# Fitting a helical minibinder to an archaeal DUF1805 protein

The site on this archaeal DUF1805 domain-containing protein mixes greasy side chains with charged ones and exposed backbone. A binder has to cover the nonpolar surface while giving the polar groups partners in place of the water it displaces. All structures and binding effects here are computed estimates, untested by experiment.

Target sequence: MRKRKSRPKGEGRGEKGGSETVEPVEFDGKTYNGIRQQIGNLTLIVVRAKRGYIACSYVSKDTAEKVGDVAGFVSGVKNYSDFFNAKIKNTTTWADDMGIREGMSVRKALEIMDSEEEY

Starting binder, 70 residues: NEEEQEELDMIIAAILLPIIAAIIRLAKRRRASERTMRLLRNLQRNVRTGDTPVDQAQWQAAYLYRKVLQ

Initially, binder helix 2 lays Arg35 and Leu39 against target Thr93 and Asp97. From helix 3, Gln60, Tyr63 and Leu64 meet target Trp94, Trp59 touches target Arg51 and Met98, and Lys67 pairs with target Asp97. Every swap is in the binder, and each variant is built on the running best and compared with it.

## Gln56 to Asn, Ala62 to Thr, Lys67 to Glu

With Asn56, Thr62 and Glu67, predicted affinity decreases sharply, and the binder cannot be placed reliably. Previously Gln56 hydrogen-bonds to target Arg51, Ala62 touches target Tyr119, and Lys67 forms a salt bridge with target Asp97. Glutamate facing aspartate suggests repulsion, although the swaps cannot be separated.

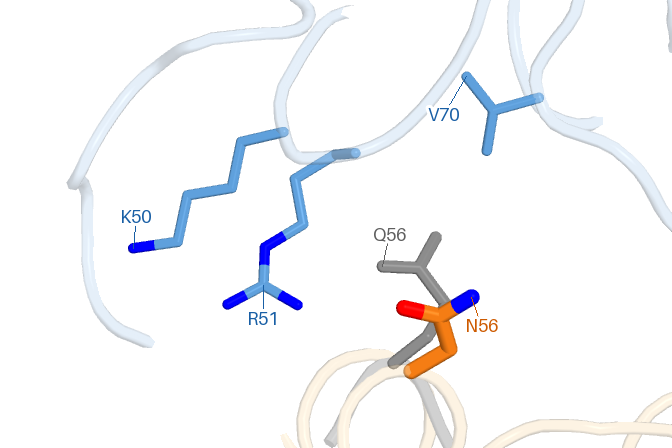
Gln56 to Asn, overlaid on the earlier pose, with the old side chain gray, the new orange, and target Lys50, Arg51 and Val70 blue. Only one of the repeated predictions is pictured each time, with dashes for its possible hydrogen bonds; the discussion ignores those that don't recur across predictions.

## Arg35 to Gln, Asn42 to Gln

Glutamines at 35 and 42 increase predicted affinity, and this variant becomes the running best. Gln35 gives up arginine's salt bridges to target Asp96 and Asp97, but hydrogen-bonds to Asp97 and stays against target Thr93. Where Asn42 only grazes the surface, the longer Gln42 bonds to the backbone of target Glu65 and touches target Gly68. Either swap could be responsible.

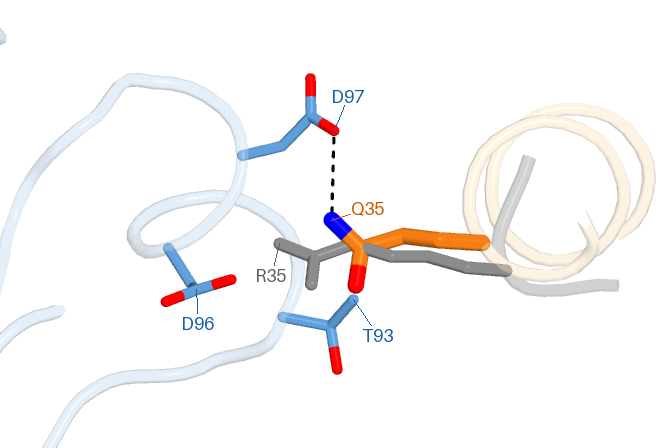
Arg35 to Gln beside target Thr93, Asp96 and Asp97.

## Asp51 to Glu, Val68 to Thr

The variant with Glu51 and Thr68 ranks lower and is dropped. Neither position holds a lasting target contact before or after, so contacts do not explain this. Threonine may suit helix 3 less well than the nonpolar valine.

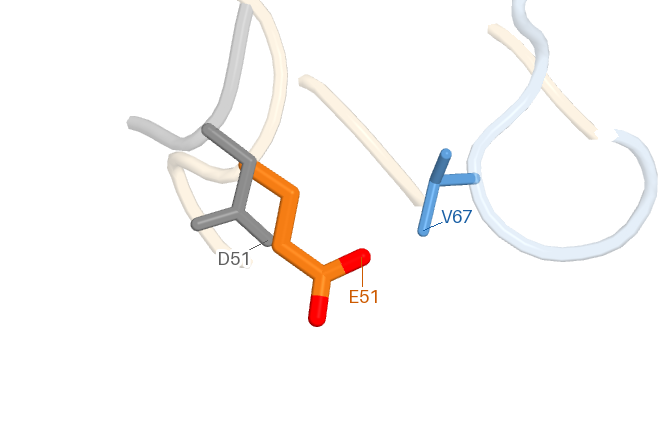
Asp51 to Glu near target Val67.

## Pro53 to Arg

Arginine at 53 ranks higher and is carried forward. Neither side chain engages the target steadily, but binder Asn46 and Asp51 now rest against target Val67, and Asn46 bonds to the backbone of target Lys66. Binder Gln56 loses contacts with target Arg51. Removing proline's backbone constraint may let the loop settle differently.

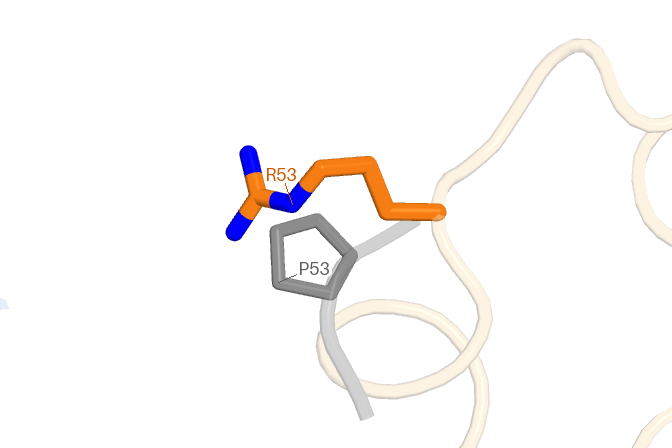
Pro53 to Arg, with no target residue close enough to draw.

## Gln35 to Phe, Leu39 to Lys, Trp59 to Gln

Introducing Phe35, Lys39 and Gln59 brings a large decrease in predicted affinity, leaving no dependable pose. Phenylalanine cannot supply Gln35's hydrogen bond to target Asp97. Leu39 and Trp59 both cover target Trp94 in the running best, so their polar replacements probably disrupt a hydrophobic cluster.

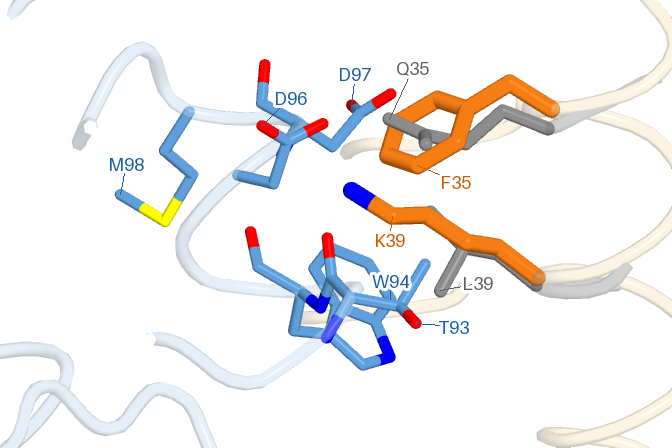
Leu39 to Lys and Gln35 to Phe, overlaid on the earlier pose, near target Thr93, Trp94 and Asp97.

## Arg38 to Phe, Trp59 to Tyr

Phe38 with Tyr59 ranks far lower. Phe38 still touches target Thr93 but loses arginine's hydrogen bond there and its salt bridge to target Glu65. Tyr59 keeps only Arg51 of the target patch that tryptophan spans, losing Trp94 and Met98. The binder shifts, and its Tyr63 also leaves Met98. Both the lost charge and the smaller ring may matter.

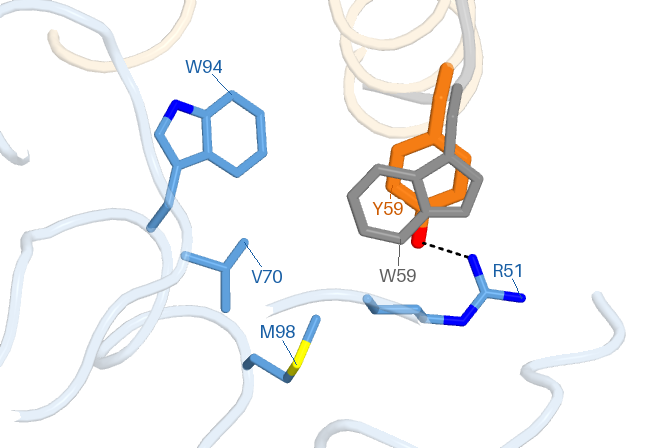
Trp59 to Tyr among target Arg51, Val70, Trp94 and Met98.

## Gln42 to Arg, Leu64 to Phe

Predicted affinity falls steeply with Arg42 and Phe64, and the binding geometry becomes uncertain. Beforehand, Gln42 bonds to the backbone of target Glu65 and Leu64 lies against target Trp94. Both replacements are bulkier, so crowding is plausible.

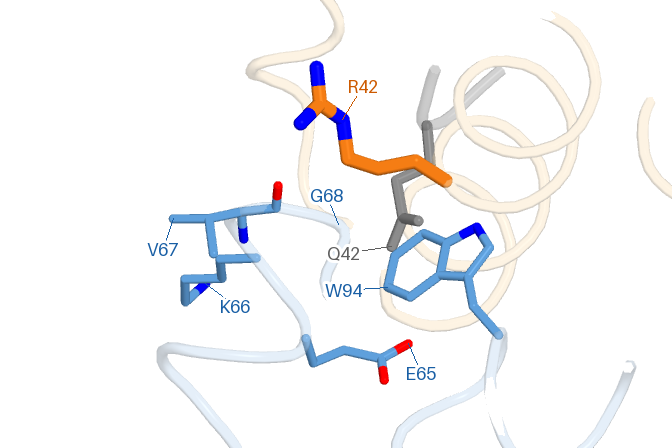
Gln42 to Arg near target Glu65, Lys66, Gly68 and Trp94.

## Asn46 to Tyr, Gln56 to Tyr

Tyrosines at 46 and 56 rank much lower, and no convincing complex emerges. Gln56 only brushes target Arg51 and Val70, whereas Asn46 bonds to the backbone of target Lys66 and touches target Val67. A large ring probably fits poorly where a short amide approaches the main chain.

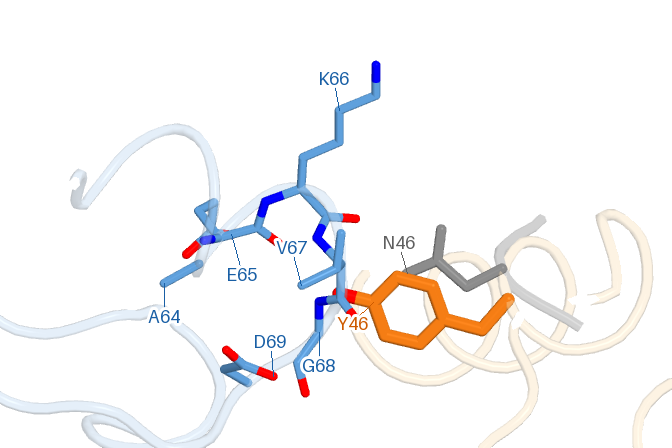
Asn46 to Tyr, overlaid on the earlier pose, beside target Ala64 through Asp69.

## Leu8 to Glu

Glutamate at 8 leaves predicted affinity essentially unchanged, and the swap is not kept. This helix 1 position makes no persistent target contact with either side chain, consistent with its tolerating a charge.

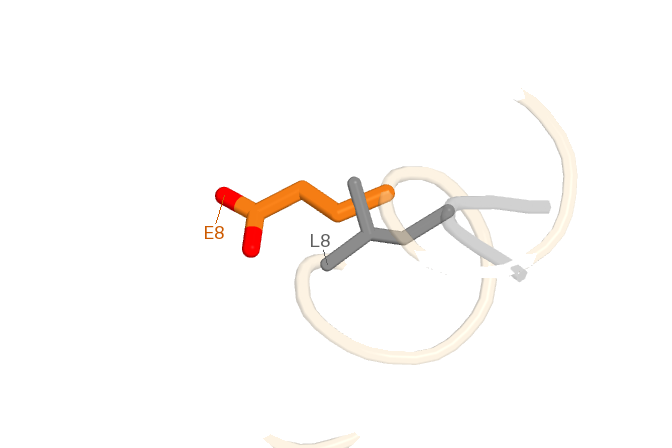
Leu8 to Glu, with the old binder overlaid on the new pose and no target residue nearby.

## Thr52 to Ile, Arg66 to Lys, Lys67 to Leu

The combination of Ile52, Lys66 and Leu67 ranks far lower and yields no trustworthy pose. In the running best, Thr52 bonds to the backbone of target Val67, Arg66 touches target Glu118, and Lys67 pairs with target Asp97. Isoleucine lacks the hydroxyl and leucine the charge, so lost polar interactions are a likely cause.

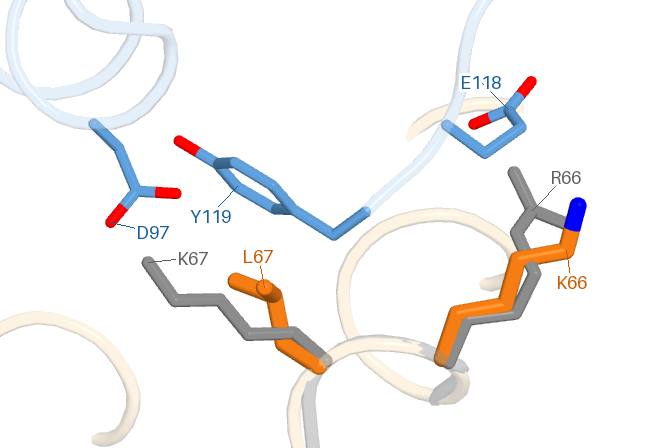
Arg66 to Lys and Lys67 to Leu, overlaid on the earlier pose, with target Asp97, Glu118 and Tyr119.

## Tyr63 to Lys

Lysine at 63 alone greatly decreases predicted affinity. Tyrosine lies against target Trp94, Met98 and Tyr119 while hydrogen-bonding to the side chain and backbone of target Asp97. Lysine retains only the Trp94 contact, and binder Trp59 loses Met98 too. A flexible cation apparently cannot replace a broad ring with a polar tip, even beside an acid.

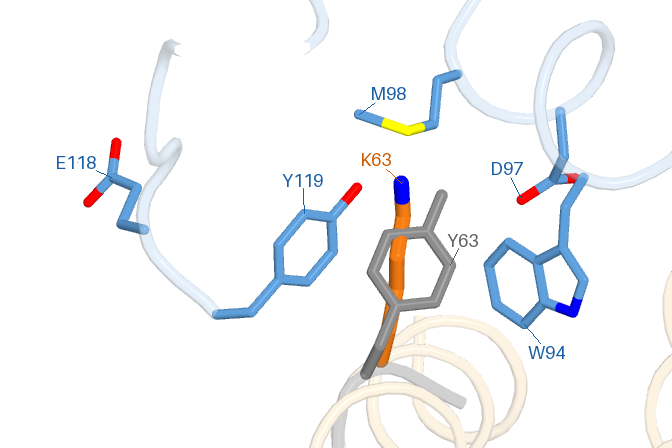
Tyr63 to Lys with target Trp94, Asp97, Met98 and Tyr119.

## Leu8 to Glu, Arg31 to Gly, Gln42 to Asn

Together, Glu8, Gly31 and Asn42 increase predicted affinity, and all three enter the running best. Contacts do not explain the gain: positions 8 and 31 have no steady target partner, Asn42 gives up the backbone bond to target Glu65, and binder Arg38 loses its bond to target Thr93. Glycine may ease the loop before helix 2, but is not tested alone.

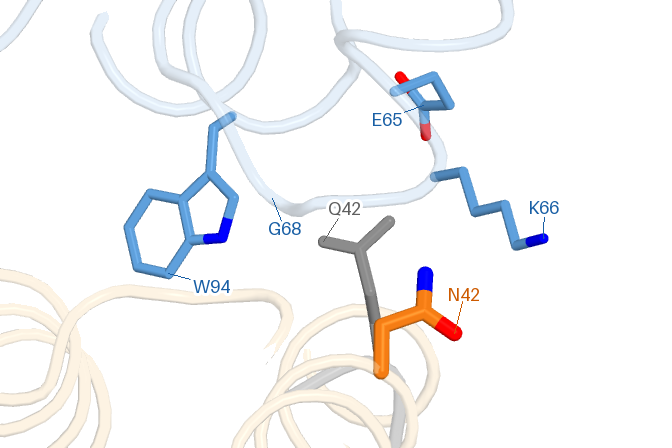
Gln42 to Asn near target Glu65, Lys66, Gly68 and Trp94.

## Gln35 to Arg, Tyr63 to Arg, Val68 to Ile

With arginines at 35 and 63 and isoleucine at 68, the design ranks much lower. Arg35 forms a salt bridge with target Asp96, and Arg63 with target Asp97, while position 68 stays out of the interface. However, tyrosine's packing against target Asp97 and Met98 disappears, and binder Leu39 leaves Asp97. The new charge pairs seem not to repay the lost fit.

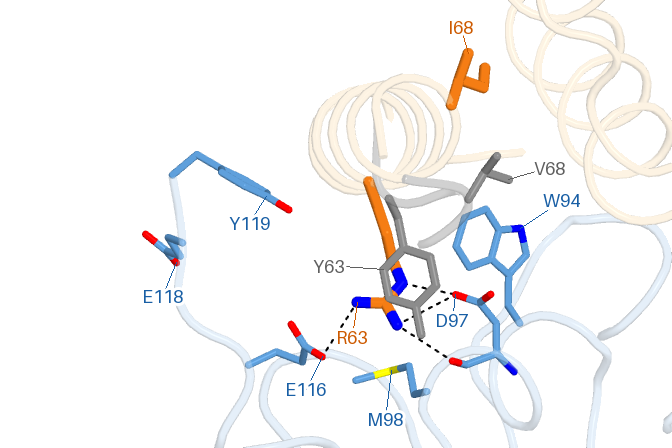
Tyr63 to Arg and Val68 to Ile, with target Trp94, Asp97 and Met98.

## Arg38 to Pro, Leu64 to Lys

A large drop in predicted affinity follows the swaps to Pro38 and Lys64, with the binder's placement unresolved. Proline removes Arg38's salt bridge to target Glu65 and may distort helix 2. Lysine puts a charge where Leu64 covers target Trp94. Either could be enough.

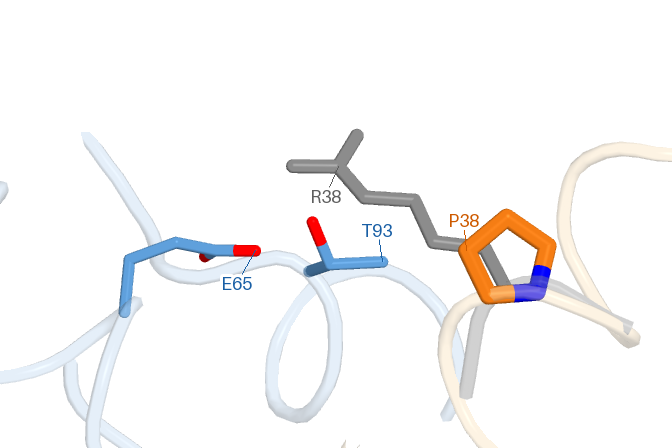
Arg38 to Pro, overlaid on the earlier pose, near target Glu65 and Thr93.

## Tyr63 to Phe, Leu64 to Ile

Phe63 paired with Ile64 ranks far lower. Phenylalanine still meets target Trp94 and Met98 but, lacking the hydroxyl, makes no hydrogen bonds to target Asp97. Ile64 touches Trp94 as leucine does, yet binder Trp59 loses that contact. The missing hydroxyl is a likely cause, though isoleucine's different branching may contribute.

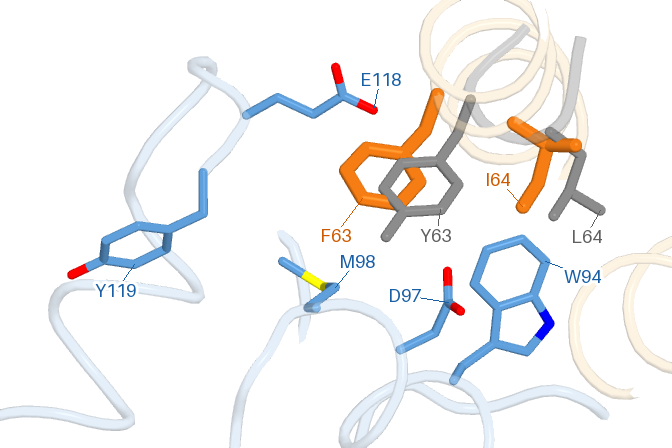
Tyr63 to Phe and Leu64 to Ile beside target Trp94, Asp97 and Met98.

## Leu64 to Trp

Tryptophan at 64 sharply decreases predicted affinity. It still contacts target Trp94, but binder Trp59 no longer does, and binder Gln35 loses its hydrogen bond to target Asp97. The larger side chain appears to fit at the expense of other contacts.

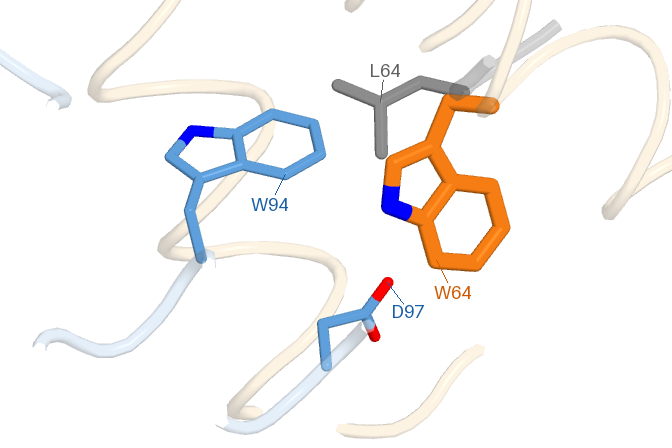
Leu64 to Trp beside target Trp94 and Asp97.

## Gln35 to Met, Arg53 to Leu, Tyr63 to Arg

The variant carrying Met35, Leu53 and Arg63 ranks far lower. Methionine touches target Thr93 and Asp97 without glutamine's hydrogen bonds, and Arg63 again pairs with Asp97 but misses target Met98. Position 53 remains out of contact, while binder Asp51 and Thr52 leave target Val67. New hydrogen bonds from binder Asn46 and Gln56 apparently do not compensate.

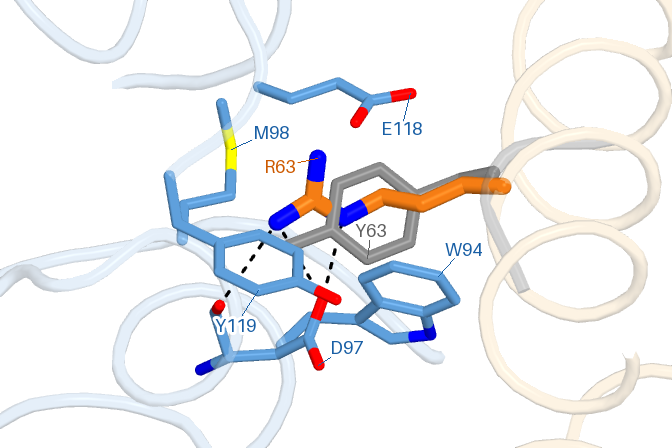
Tyr63 to Arg among target Trp94, Asp97, Met98 and Tyr119.

## Leu64 to Phe

On its own, phenylalanine at 64 lowers predicted affinity greatly. It lies against target Trp94 just as leucine does, so the contacts offer no explanation. Taken with the tryptophan result, this suggests a space shaped for leucine and poorly suited to a ring.

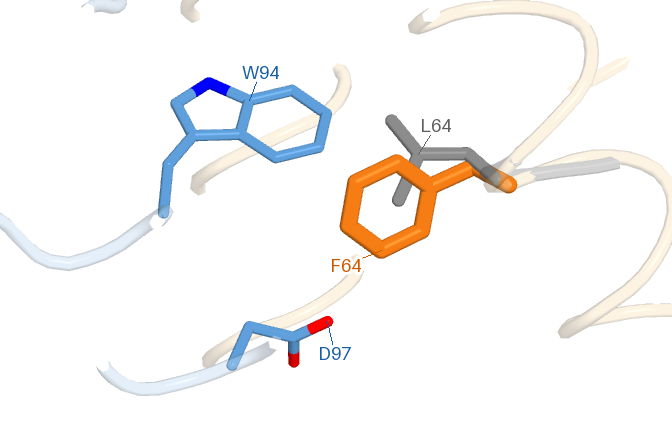
Leu64 to Phe beside target Trp94 and Asp97.

## Trp59 to Tyr, Lys67 to Ala

With Tyr59 and Ala67, the design ranks much lower and has no reliable docking arrangement. Tyrosine shrinks the ring that spans target Arg51, Trp94 and Met98, and alanine removes the salt bridge to target Asp97. Both losses plausibly count.

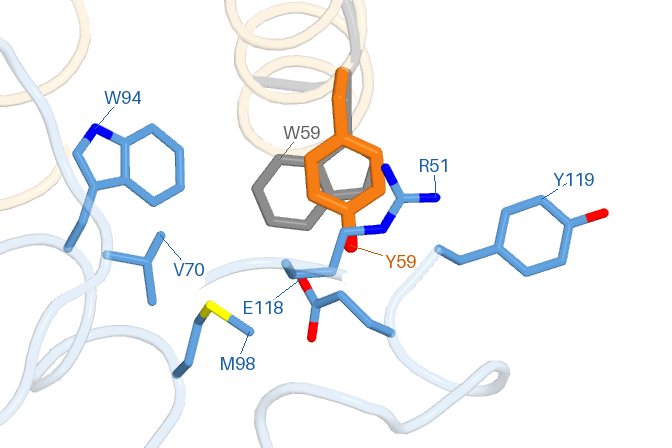
Trp59 to Tyr, overlaid on the earlier pose, near target Arg51, Trp94 and Met98.

## The resulting design and what the target wants

The overall best carries Leu8 to Glu, Arg31 to Gly, Arg35 to Gln and Pro53 to Arg, with position 42 back at asparagine. It ranks far higher than the start, and its interface is modeled with confidence.

Final sequence: NEEEQEEEDMIIAAILLPIIAAIIRLAKRRGASEQTMRLLRNLQRNVRTGDTRVDQAQWQAAYLYRKVLQ

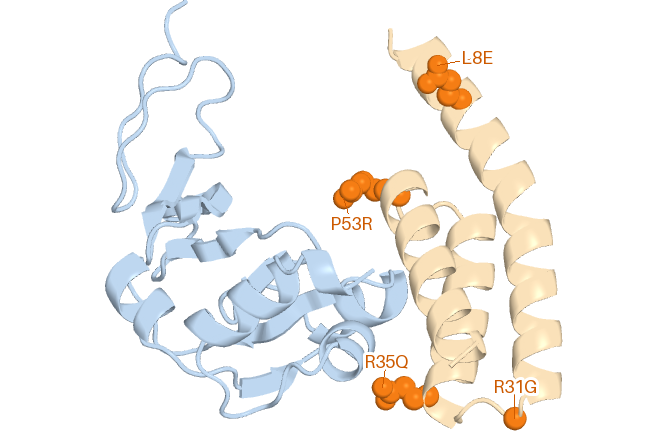
The final complex, with the target pale blue, the binder pale orange and side chains that differ from the start as orange spheres.

The predictions favor a closely fitted cluster around target Trp94, built from binder Leu39, Trp59, Gln60, Tyr63 and Leu64. Single swaps give the clearest evidence: position 63 prefers tyrosine, which combines packing with hydrogen bonds to target Asp97, and position 64 prefers leucine to an aromatic ring. Support for a large aromatic at 59 and an aliphatic residue at 39 comes from combined swaps.

Around that cluster, the favored design uses matched polar groups, though none is tested alone. Binder Gln35 offers an amide to target Asp96 and Asp97, while the cations Lys67 and Arg38 pair with target Asp97 and Glu65, respectively. The small polar Asn46 and Thr52 bond to the target backbone at Lys66 and Val67. Loops also deserve attention, since Pro53 to Arg helps without a steady contact of its own.

The predictions argue against putting charges into the hydrophobic cluster, adding bulk at 64 or against the target backbone, removing the flanking cations, or trading Tyr63 for another salt bridge.